Researcher: The surface this nanobody covers takes in a helix face, neighbouring strands and a loop of a TonB C-terminal domain-containing protein from Marinobacter similis.

Target sequence: MASKAQQQSTGRASQERAGGTRGDAKSYFAKLMAWLHQHKDYPPELKKEKVQGVVVIKFSINQRGEVISASIKTGSGHASLDQAALDMLERANPVPPIPEAMARERLTLAIPVEYSLITR

Starting nanobody: DVQLVESGGGLVHPGGSLRLSCAASGRTSDILTMGWFRQAPGKDREFVAAIIWFDDSTYYADSVQGRFTISRDNDKNSVYLQMNSLKPEDTAVYYCAATGEFNLNPEEEDFDYWGRGTQVTVSS

This is the structural model for those sequences.
């Protein structure tokens, strides 16, 4: 799967159509994605072996942003990367709290986590 | 339970436009993501577009990006799909779908509630 190309197309299309309606720094999921990114570490042993991929994690949080359950929705093809994504979530716990305006005690989220050795 | 009813399908010439509507009823407070899927004859059902109910964040399949726009009505539990610059390959049954998940990677199995579908035919 050419995940980088798909993400670029999705991002380009979202930017073109969103026109500032989503993807703004103010949105809850933009905050969430930035928070998870801050806690993403590429395990050294996986880096040495050049293991790359995208892991989709599915997790639930309470109102305070505490992770109450987590699993792999779509694996990367490498169990070690899948575990690295779950470890990232554990380090990031708690995540930003559910906005009061959502009026929800819980949220379930499905989030892609990319591990790539090509930086720009 | 949540019930979804689509409307607005029909026949249109290439380059034309259609606007699909989907009305949600029942336990609509459980909905967090709504979207559209489509199924052409002999093909698997595929993702078209989704909108996050809370903050109106939107996602589109590459094949419809720039031509289709998903939106919702704040006062009604309704979602719309504005389809512009229609092509024969857009011909399909379009299904409205909903889930209680905040989902940045929407796939068919992620949605719990489905409408019956509405036919869109783009033909010379």
């Amino acid at each position: 799967m050419a995940s980088k190309a798909q993400q670029q197309s999705t991002g380009r299309a979202s930017q073109e159509r969103a026109g500032g309606t989503r993807g703004d720094a103010k949105s809850y999921f933009a905050k969430l994605m930035a928070w998870l990114h801050q806690h993403k570490d590429y395990p050294p042993e996986l880096k040495k072996e050049k293991v790359q991929g995208v892991v989709v994690i599915k997790f639930s949080i309470n109102q305070r942003g505490e992770v109450i359950s987590a699993s792999i929705k779509t694996g990367s093809g490498h169990a070690s990367l899948d575990q690295a994504a779950l470890d990232m979530l554990e380090r990031a716990n708690p995540v930003p709290p559910i906005p009061e305006a959502m009026a929800r005690e819980r949220l379930t989220l499905a989030i892609p986590v990319e591990y790539s050795l090509i930086t720009r | 339970d949540v019930q979804l009813v689509e409307s607005g399908g029909g026949l249109v010439h290439p380059g034309g436009s259609l606007r699909l509507s989907c009305a949600a009823s029942g336990r609509t407070s459980d909905i967090l993501t709504m979207g559209w899927f489509r199924q052409a004859p002999g093909k698997d059902r595929e993702f078209v577009a989704a909108i996050i109910w809370f903050d109106d964040s939107t996602y589109y399949a590459d094949s419809v990006q720039g031509r289709f726009t998903i939106s919702r009505d704040n006062d009604k539990n309704s979602v719309y799909l504005q389809m512009n610059s229609l092509k024969p390959e857009d011909t399909a049954v379009y299904y409205c779908a909903a889930t209680g998940e905040f989902n940045l990677n929407p796939e068919e199995e992620d949605f719990d509630y489905w409408g019956r579908g509405t036919q869109v035919t783009v033909s010379s």

Modeller: Every structure and outcome here is computed, and none of these binders has been made or tested. Numbering runs sequentially along each chain, rather than following an antibody scheme.

Researcher: The first trial is L32F. The binder's Leu32, in CDR1, only grazes the target's Met102, Arg104 and Leu107.

Modeller: That gives a poorer predicted binder, with no reliable placement on the target. A rigid aromatic ring may not fit where leucine does.

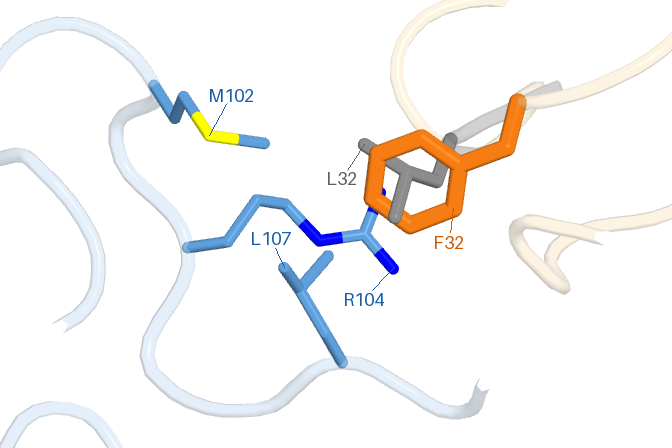
L32F beside the target's Met102, Arg104 and Leu107, with the old side chain gray, the new one orange and target residues blue. Throughout, dashed lines are the polar contacts of just the one model drawn; the text counts only contacts that most of the models share.

Researcher: What about N105T/D110Y, in CDR3? Asn105 rests on the target's Val56 and makes a backbone hydrogen bond to its Lys73, while Asp110 forms a salt bridge with that lysine.

Modeller: The variant is a far poorer predicted binder and has no dependable pose. Disturbing both partners of Lys73 is a plausible cause, though their effects can't be separated.

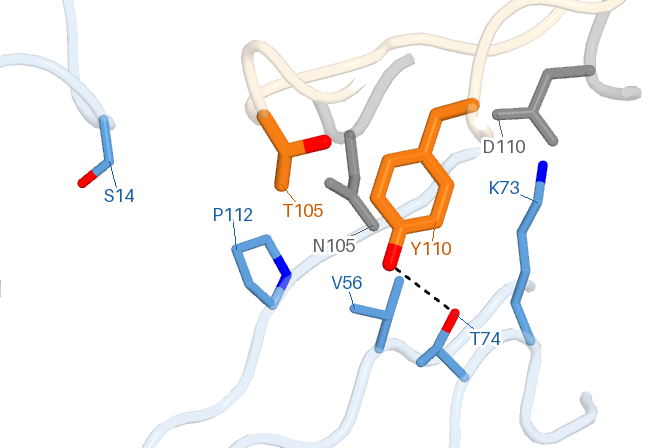
N105T/D110Y with the target's Val56, Lys73, Thr74 and Pro112.

Researcher: Next is F54Y, in CDR2, where Phe54 lies against the target's Met102.

Modeller: This is a better predicted binder and becomes the running best. The pose shifts, and Tyr54 packs against the target's helix at Ala25 as well as Met102. Keeping the ring while adding a polar tip probably suits this spot.

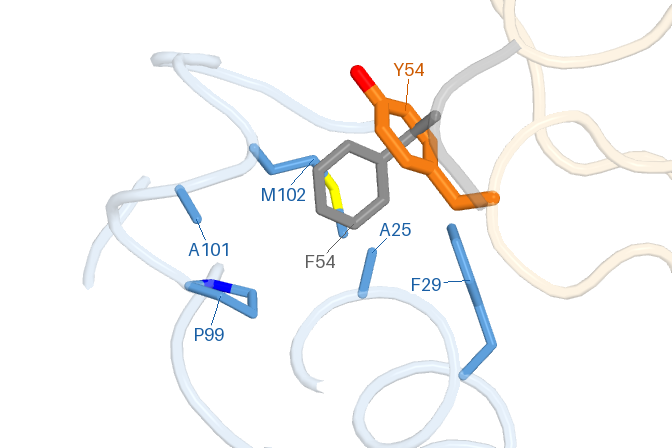
F54Y with the target's Ala25, Phe29 and Met102.

Researcher: And D30A? Asp30, in CDR1, has a backbone hydrogen bond to the target's Arg104.

Modeller: It is about as good a predicted binder as the running best, which stays. In a shifted pose, Ala30 only brushes Arg104, so the acidic side chain seems to contribute little.

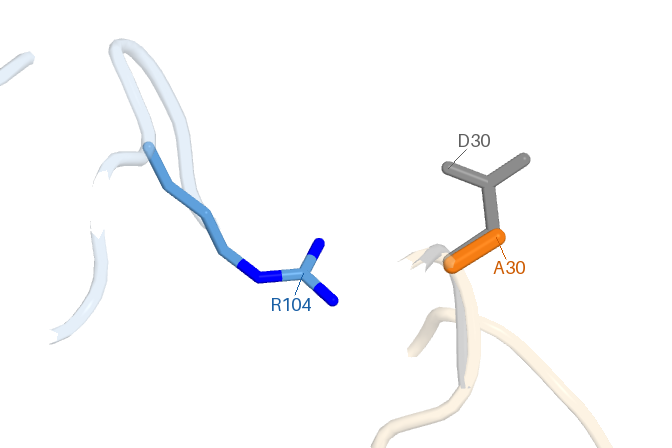
D30A near the target's Arg104, with the old binder laid onto the new pose.

Researcher: How does D110Q fare, replacing the aspartate paired with the target's Lys73?

Modeller: It makes a far poorer predicted binder, and no trustworthy pose emerges. Glutamine can form hydrogen bonds but has no charge, which suggests that the charge pairing matters.

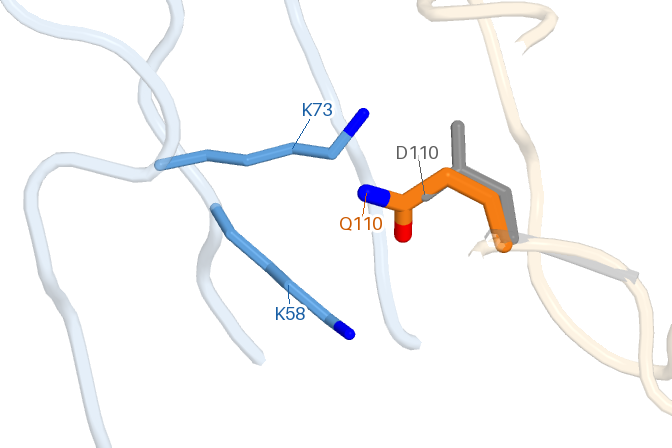
D110Q near the target's Lys58 and Lys73, with the variant laid onto the earlier design's pose.

Researcher: Then L104N. This CDR3 leucine sits against the target's Met33, Ile111 and Pro112, and its backbone hydrogen-bonds to that of the target's Ala110.

Modeller: The result is a poorer predicted binder. Asn104 hardly reaches Ala110 and Pro112. As the pose moves, the binder's Asn105 leaves the target's Val56, although Asp55 gains packing on the target's Phe29. A polar amide is probably a bad match for this hydrophobic patch.

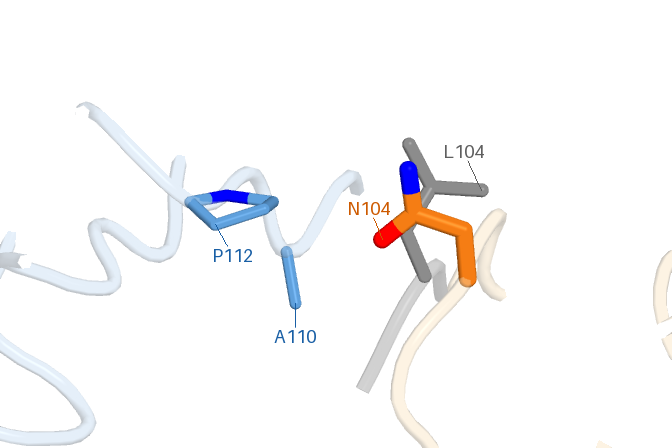
L104N with the target's Ala110 and Pro112, the old binder laid onto the new pose.

Researcher: What does D110G do to a design that has Asp110 bridging to the target's Lys73?

Modeller: It leaves a poorer predicted binder. Gly110 makes no lasting contact, the pose shifts, and the binder's Leu104 comes off the target's Ile111. The salt bridge may help hold CDR3 in place, though the contacts don't explain why glycine costs less than glutamine.

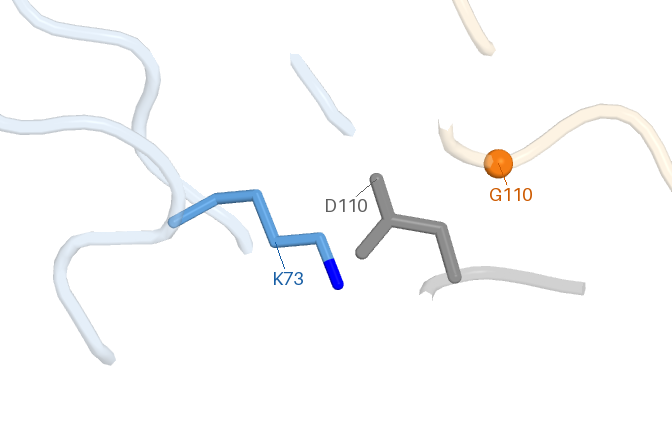
D110G beside the target's Lys73.

Researcher: Now F102L. In CDR3, Phe102 packs against the target's Phe29, Leu109 and Ile111, and pairs backbone to backbone with its Thr108 and Ala110.

Modeller: With leucine it is a poorer predicted binder. The backbone bonds and the Leu109 contact survive a shift in pose, but Phe29 and Ile111 are lost. The smaller side chain apparently can't span the space between helix and strand.

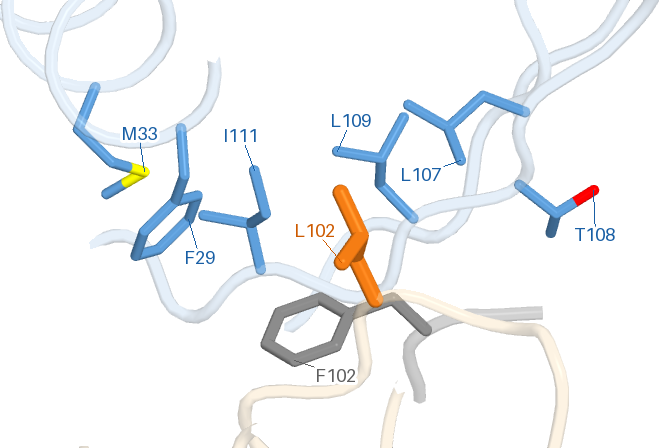
F102L with the target's Phe29, Thr108, Leu109 and Ile111.

Researcher: What about D55M? Asp55, in CDR2, makes only glancing contact with the target's Phe29.

Modeller: A better predicted binder results, and it takes over as the running best. Met55 packs against Phe29, the pose adjusts, and the binder's Asn105 gains a hydrogen bond to the target's Lys73. A flexible, nonpolar side chain likely suits an aromatic surface better than a carboxylate does.

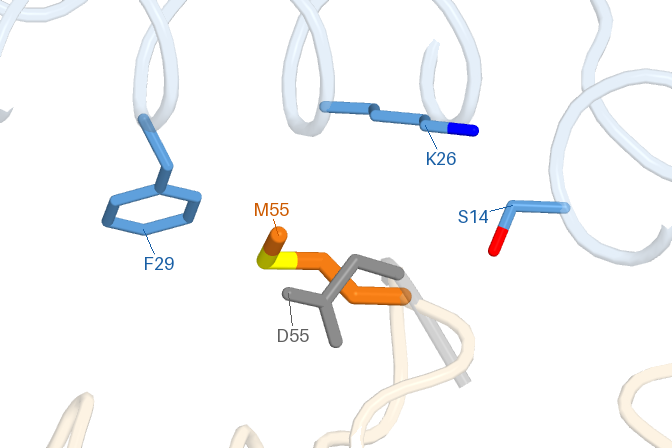
D55M with the target's Lys26 and Phe29, the old binder laid onto the new pose.

Researcher: And F102L with Met55 present? Phe102 has the same target partners as before, including Phe29, Leu109 and Ile111.

Modeller: Again we have a poorer predicted binder. Leu102 keeps Phe29, Leu109 and the backbone bonds, but misses Ile111. The pose shifts, and the target's Lys73 loses a hydrogen bond from Asn105 and a salt bridge from Glu107. Both leucine variants lose Ile111, so the ring's reach probably matters.

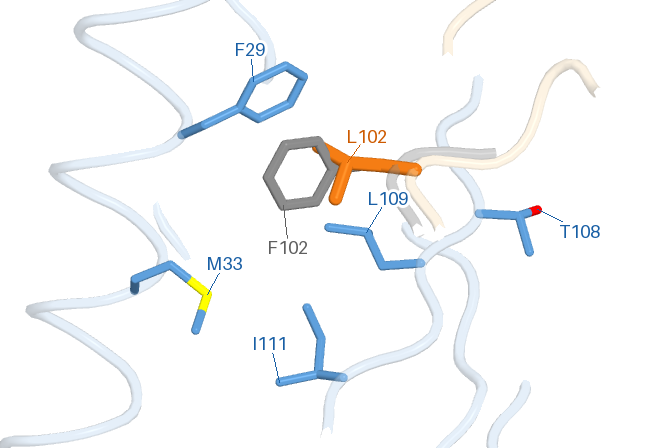
F102L with the target's Phe29, Met33, Leu109 and Ile111.

Researcher: Next comes Y54R/L104V. Tyr54 now lies on the target's Arg22 and Ala25, and Leu104 on its Met33, Ile111 and Pro112.

Modeller: Together they produce a far poorer predicted binder that can't be placed with confidence. Arginine could be repelled by Arg22, and valine may be too short for its patch. Either or both could be responsible.

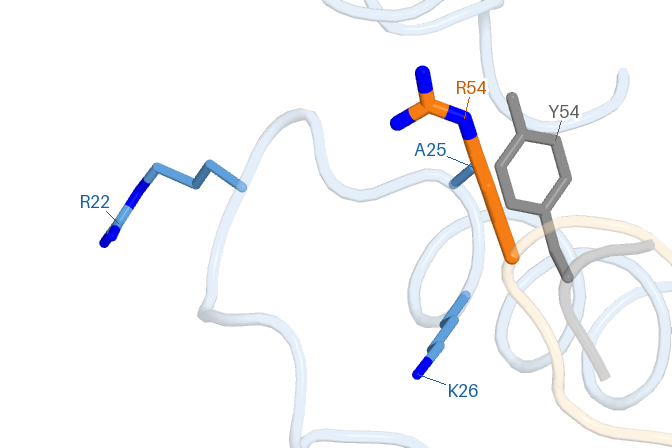
Y54R with the target's Arg22, Ala25 and Lys26.

Researcher: How about D30A/Y59Q? Asp30 has its backbone bond to the target's Arg104, and Tyr59, in CDR2, skims the target's Lys4 and Gln7.

Modeller: This pair is a better predicted binder, and both mutations enter the running best. Ala30 keeps the bond, and Gln59 has no persistent contact. The binder's Leu104 loses the target's Met33, and Glu107 loses its bridge to the target's Lys73, so the contacts don't explain the gain. D30A alone made little difference earlier, but on another background, so neither mutation can take the credit.

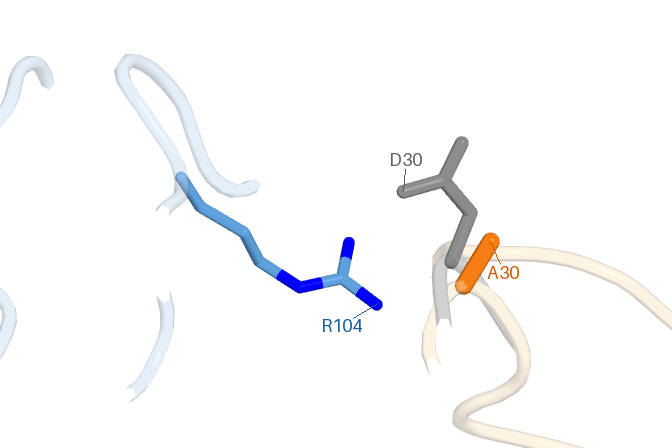
D30A beside the target's Arg104.

Researcher: Then I31T/P106N. Ile31, in CDR1, lightly touches the target's Arg104, and Pro106, in CDR3, its Lys73.

Modeller: That is a far poorer predicted binder, lacking any convincing pose. Such light contacts don't account for it. One or both residues may support the shape of their loops, as proline often does by restricting the backbone.

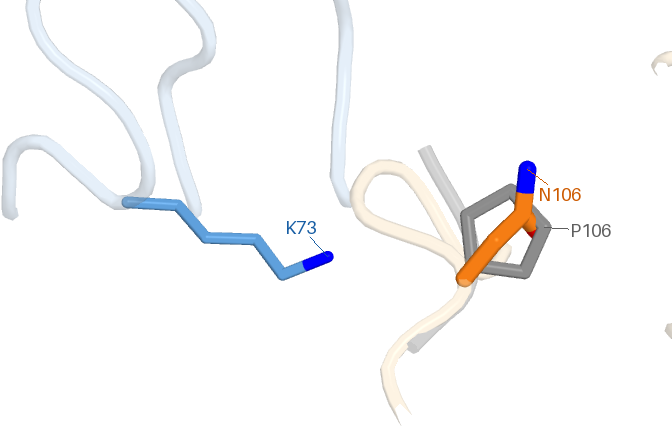
P106N near the target's Lys73, with the variant laid onto the earlier design's pose.

Researcher: What of F102V/P106I? Phe102 spans the target's Phe29, Leu109 and Ile111, while Pro106 just meets its Lys73.

Modeller: The combination is a far poorer predicted binder. Val102 keeps Phe29, Leu109 and the backbone bonds but loses Ile111, and Ile106 makes no stable contact. In CDR1, Ala30 lets go of the target's Arg104, and Leu32 of its Phe29. The binder's Asp56 gains a salt bridge to the target's Lys26, but its Arg72 comes near the like-charged Arg22. Both the smaller side chain and the missing proline may contribute.

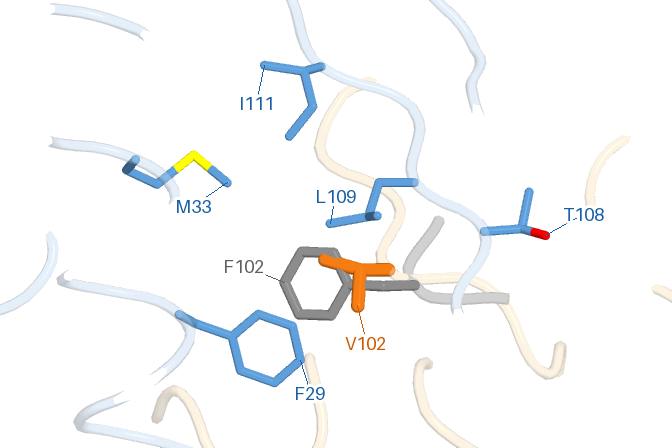
F102V with the target's Phe29, Thr108, Leu109 and Ile111.

Researcher: And I52S? Ile52, in CDR2, has no consistent contact with the target.

Modeller: Serine makes this a better predicted binder and the new running best. Ser52 has no steady contact either, but framework Asn74 gains a backbone hydrogen bond to the target's Arg22, and Glu107 regains its bridge to the target's Lys73. The effect looks indirect, perhaps because a smaller residue lets nearby loops settle.

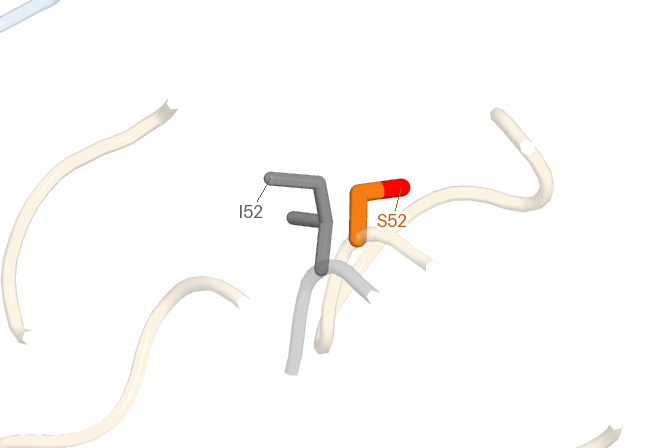
I52S, with no target residue close enough to be drawn.

Researcher: What happens with Y54I/N105L? Tyr54 covers the target's Arg22, Ala25 and Phe29, while Asn105 rests on its Val56 and hydrogen-bonds to its Lys73.

Modeller: They yield a far poorer predicted binder. Ile54 retains only Ala25, and Leu105 trades its contacts for the target's Pro112. The binder's Asp75 also loses a salt bridge to Arg22, and Leu104 loses the target's Ile111. Isoleucine lacks the ring's breadth and leucine's side chain can't hydrogen-bond, so both may be at fault.

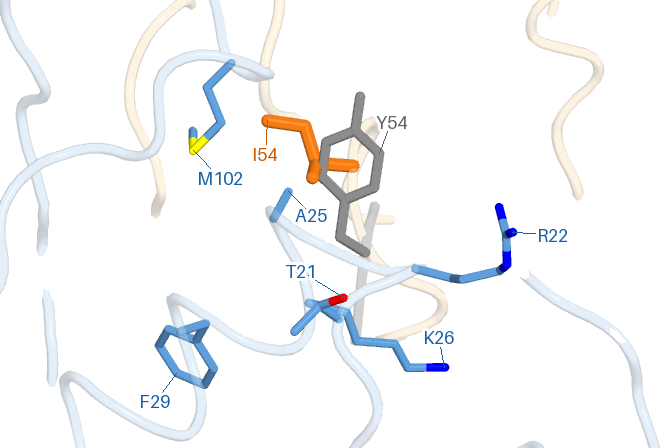
Y54I with the target's Arg22, Ala25, Lys26 and Phe29.

Researcher: Which design is best overall?

Modeller: The one carrying D30A/I52S/F54Y/D55M/Y59Q. It is a far better predicted binder than the start, and its interface is modelled with confidence.

Final sequence: DVQLVESGGGLVHPGGSLRLSCAASGRTSAILTMGWFRQAPGKDREFVAAISWYMDSTQYADSVQGRFTISRDNDKNSVYLQMNSLKPEDTAVYYCAATGEFNLNPEEEDFDYWGRGTQVTVSS

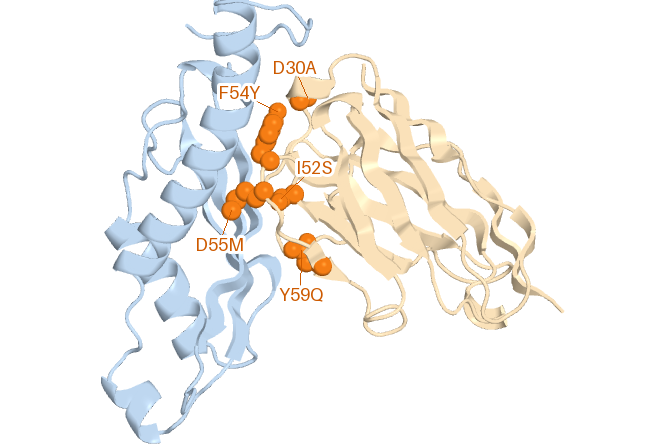
The final complex, with the target pale blue, the binder pale orange and side chains that differ from the start as orange spheres.

Researcher: So what does this target want from a binder?

Modeller: The predictions favor a CDR3 that pairs its backbone with the target's strand at Thr108 and Ala110. The binder's Phe102 supplies a ring reaching the target's Phe29, Leu109 and Ile111, and its Leu104 a hydrophobic side chain for Met33, Ile111 and Pro112. On the target's helix, they favor tyrosine at binder position 54 and methionine at 55, both against Phe29.

Around that core, the binder's Asp110, Glu107 and Asn105 offer negative charge and hydrogen bonds to the target's Lys73. Glu101 pairs with the target's Lys58 and Asp75 with its Arg22, while CDR1 makes backbone hydrogen bonds to its Arg104. Serine is preferred to isoleucine at binder position 52.

The predictions argue against shrinking Phe102, making Leu104 polar, removing the charge at Asp110 or putting phenylalanine at 32. Replacing Tyr54, Asn105, Ile31 or Pro106 also looks risky, though that evidence comes only from paired mutations.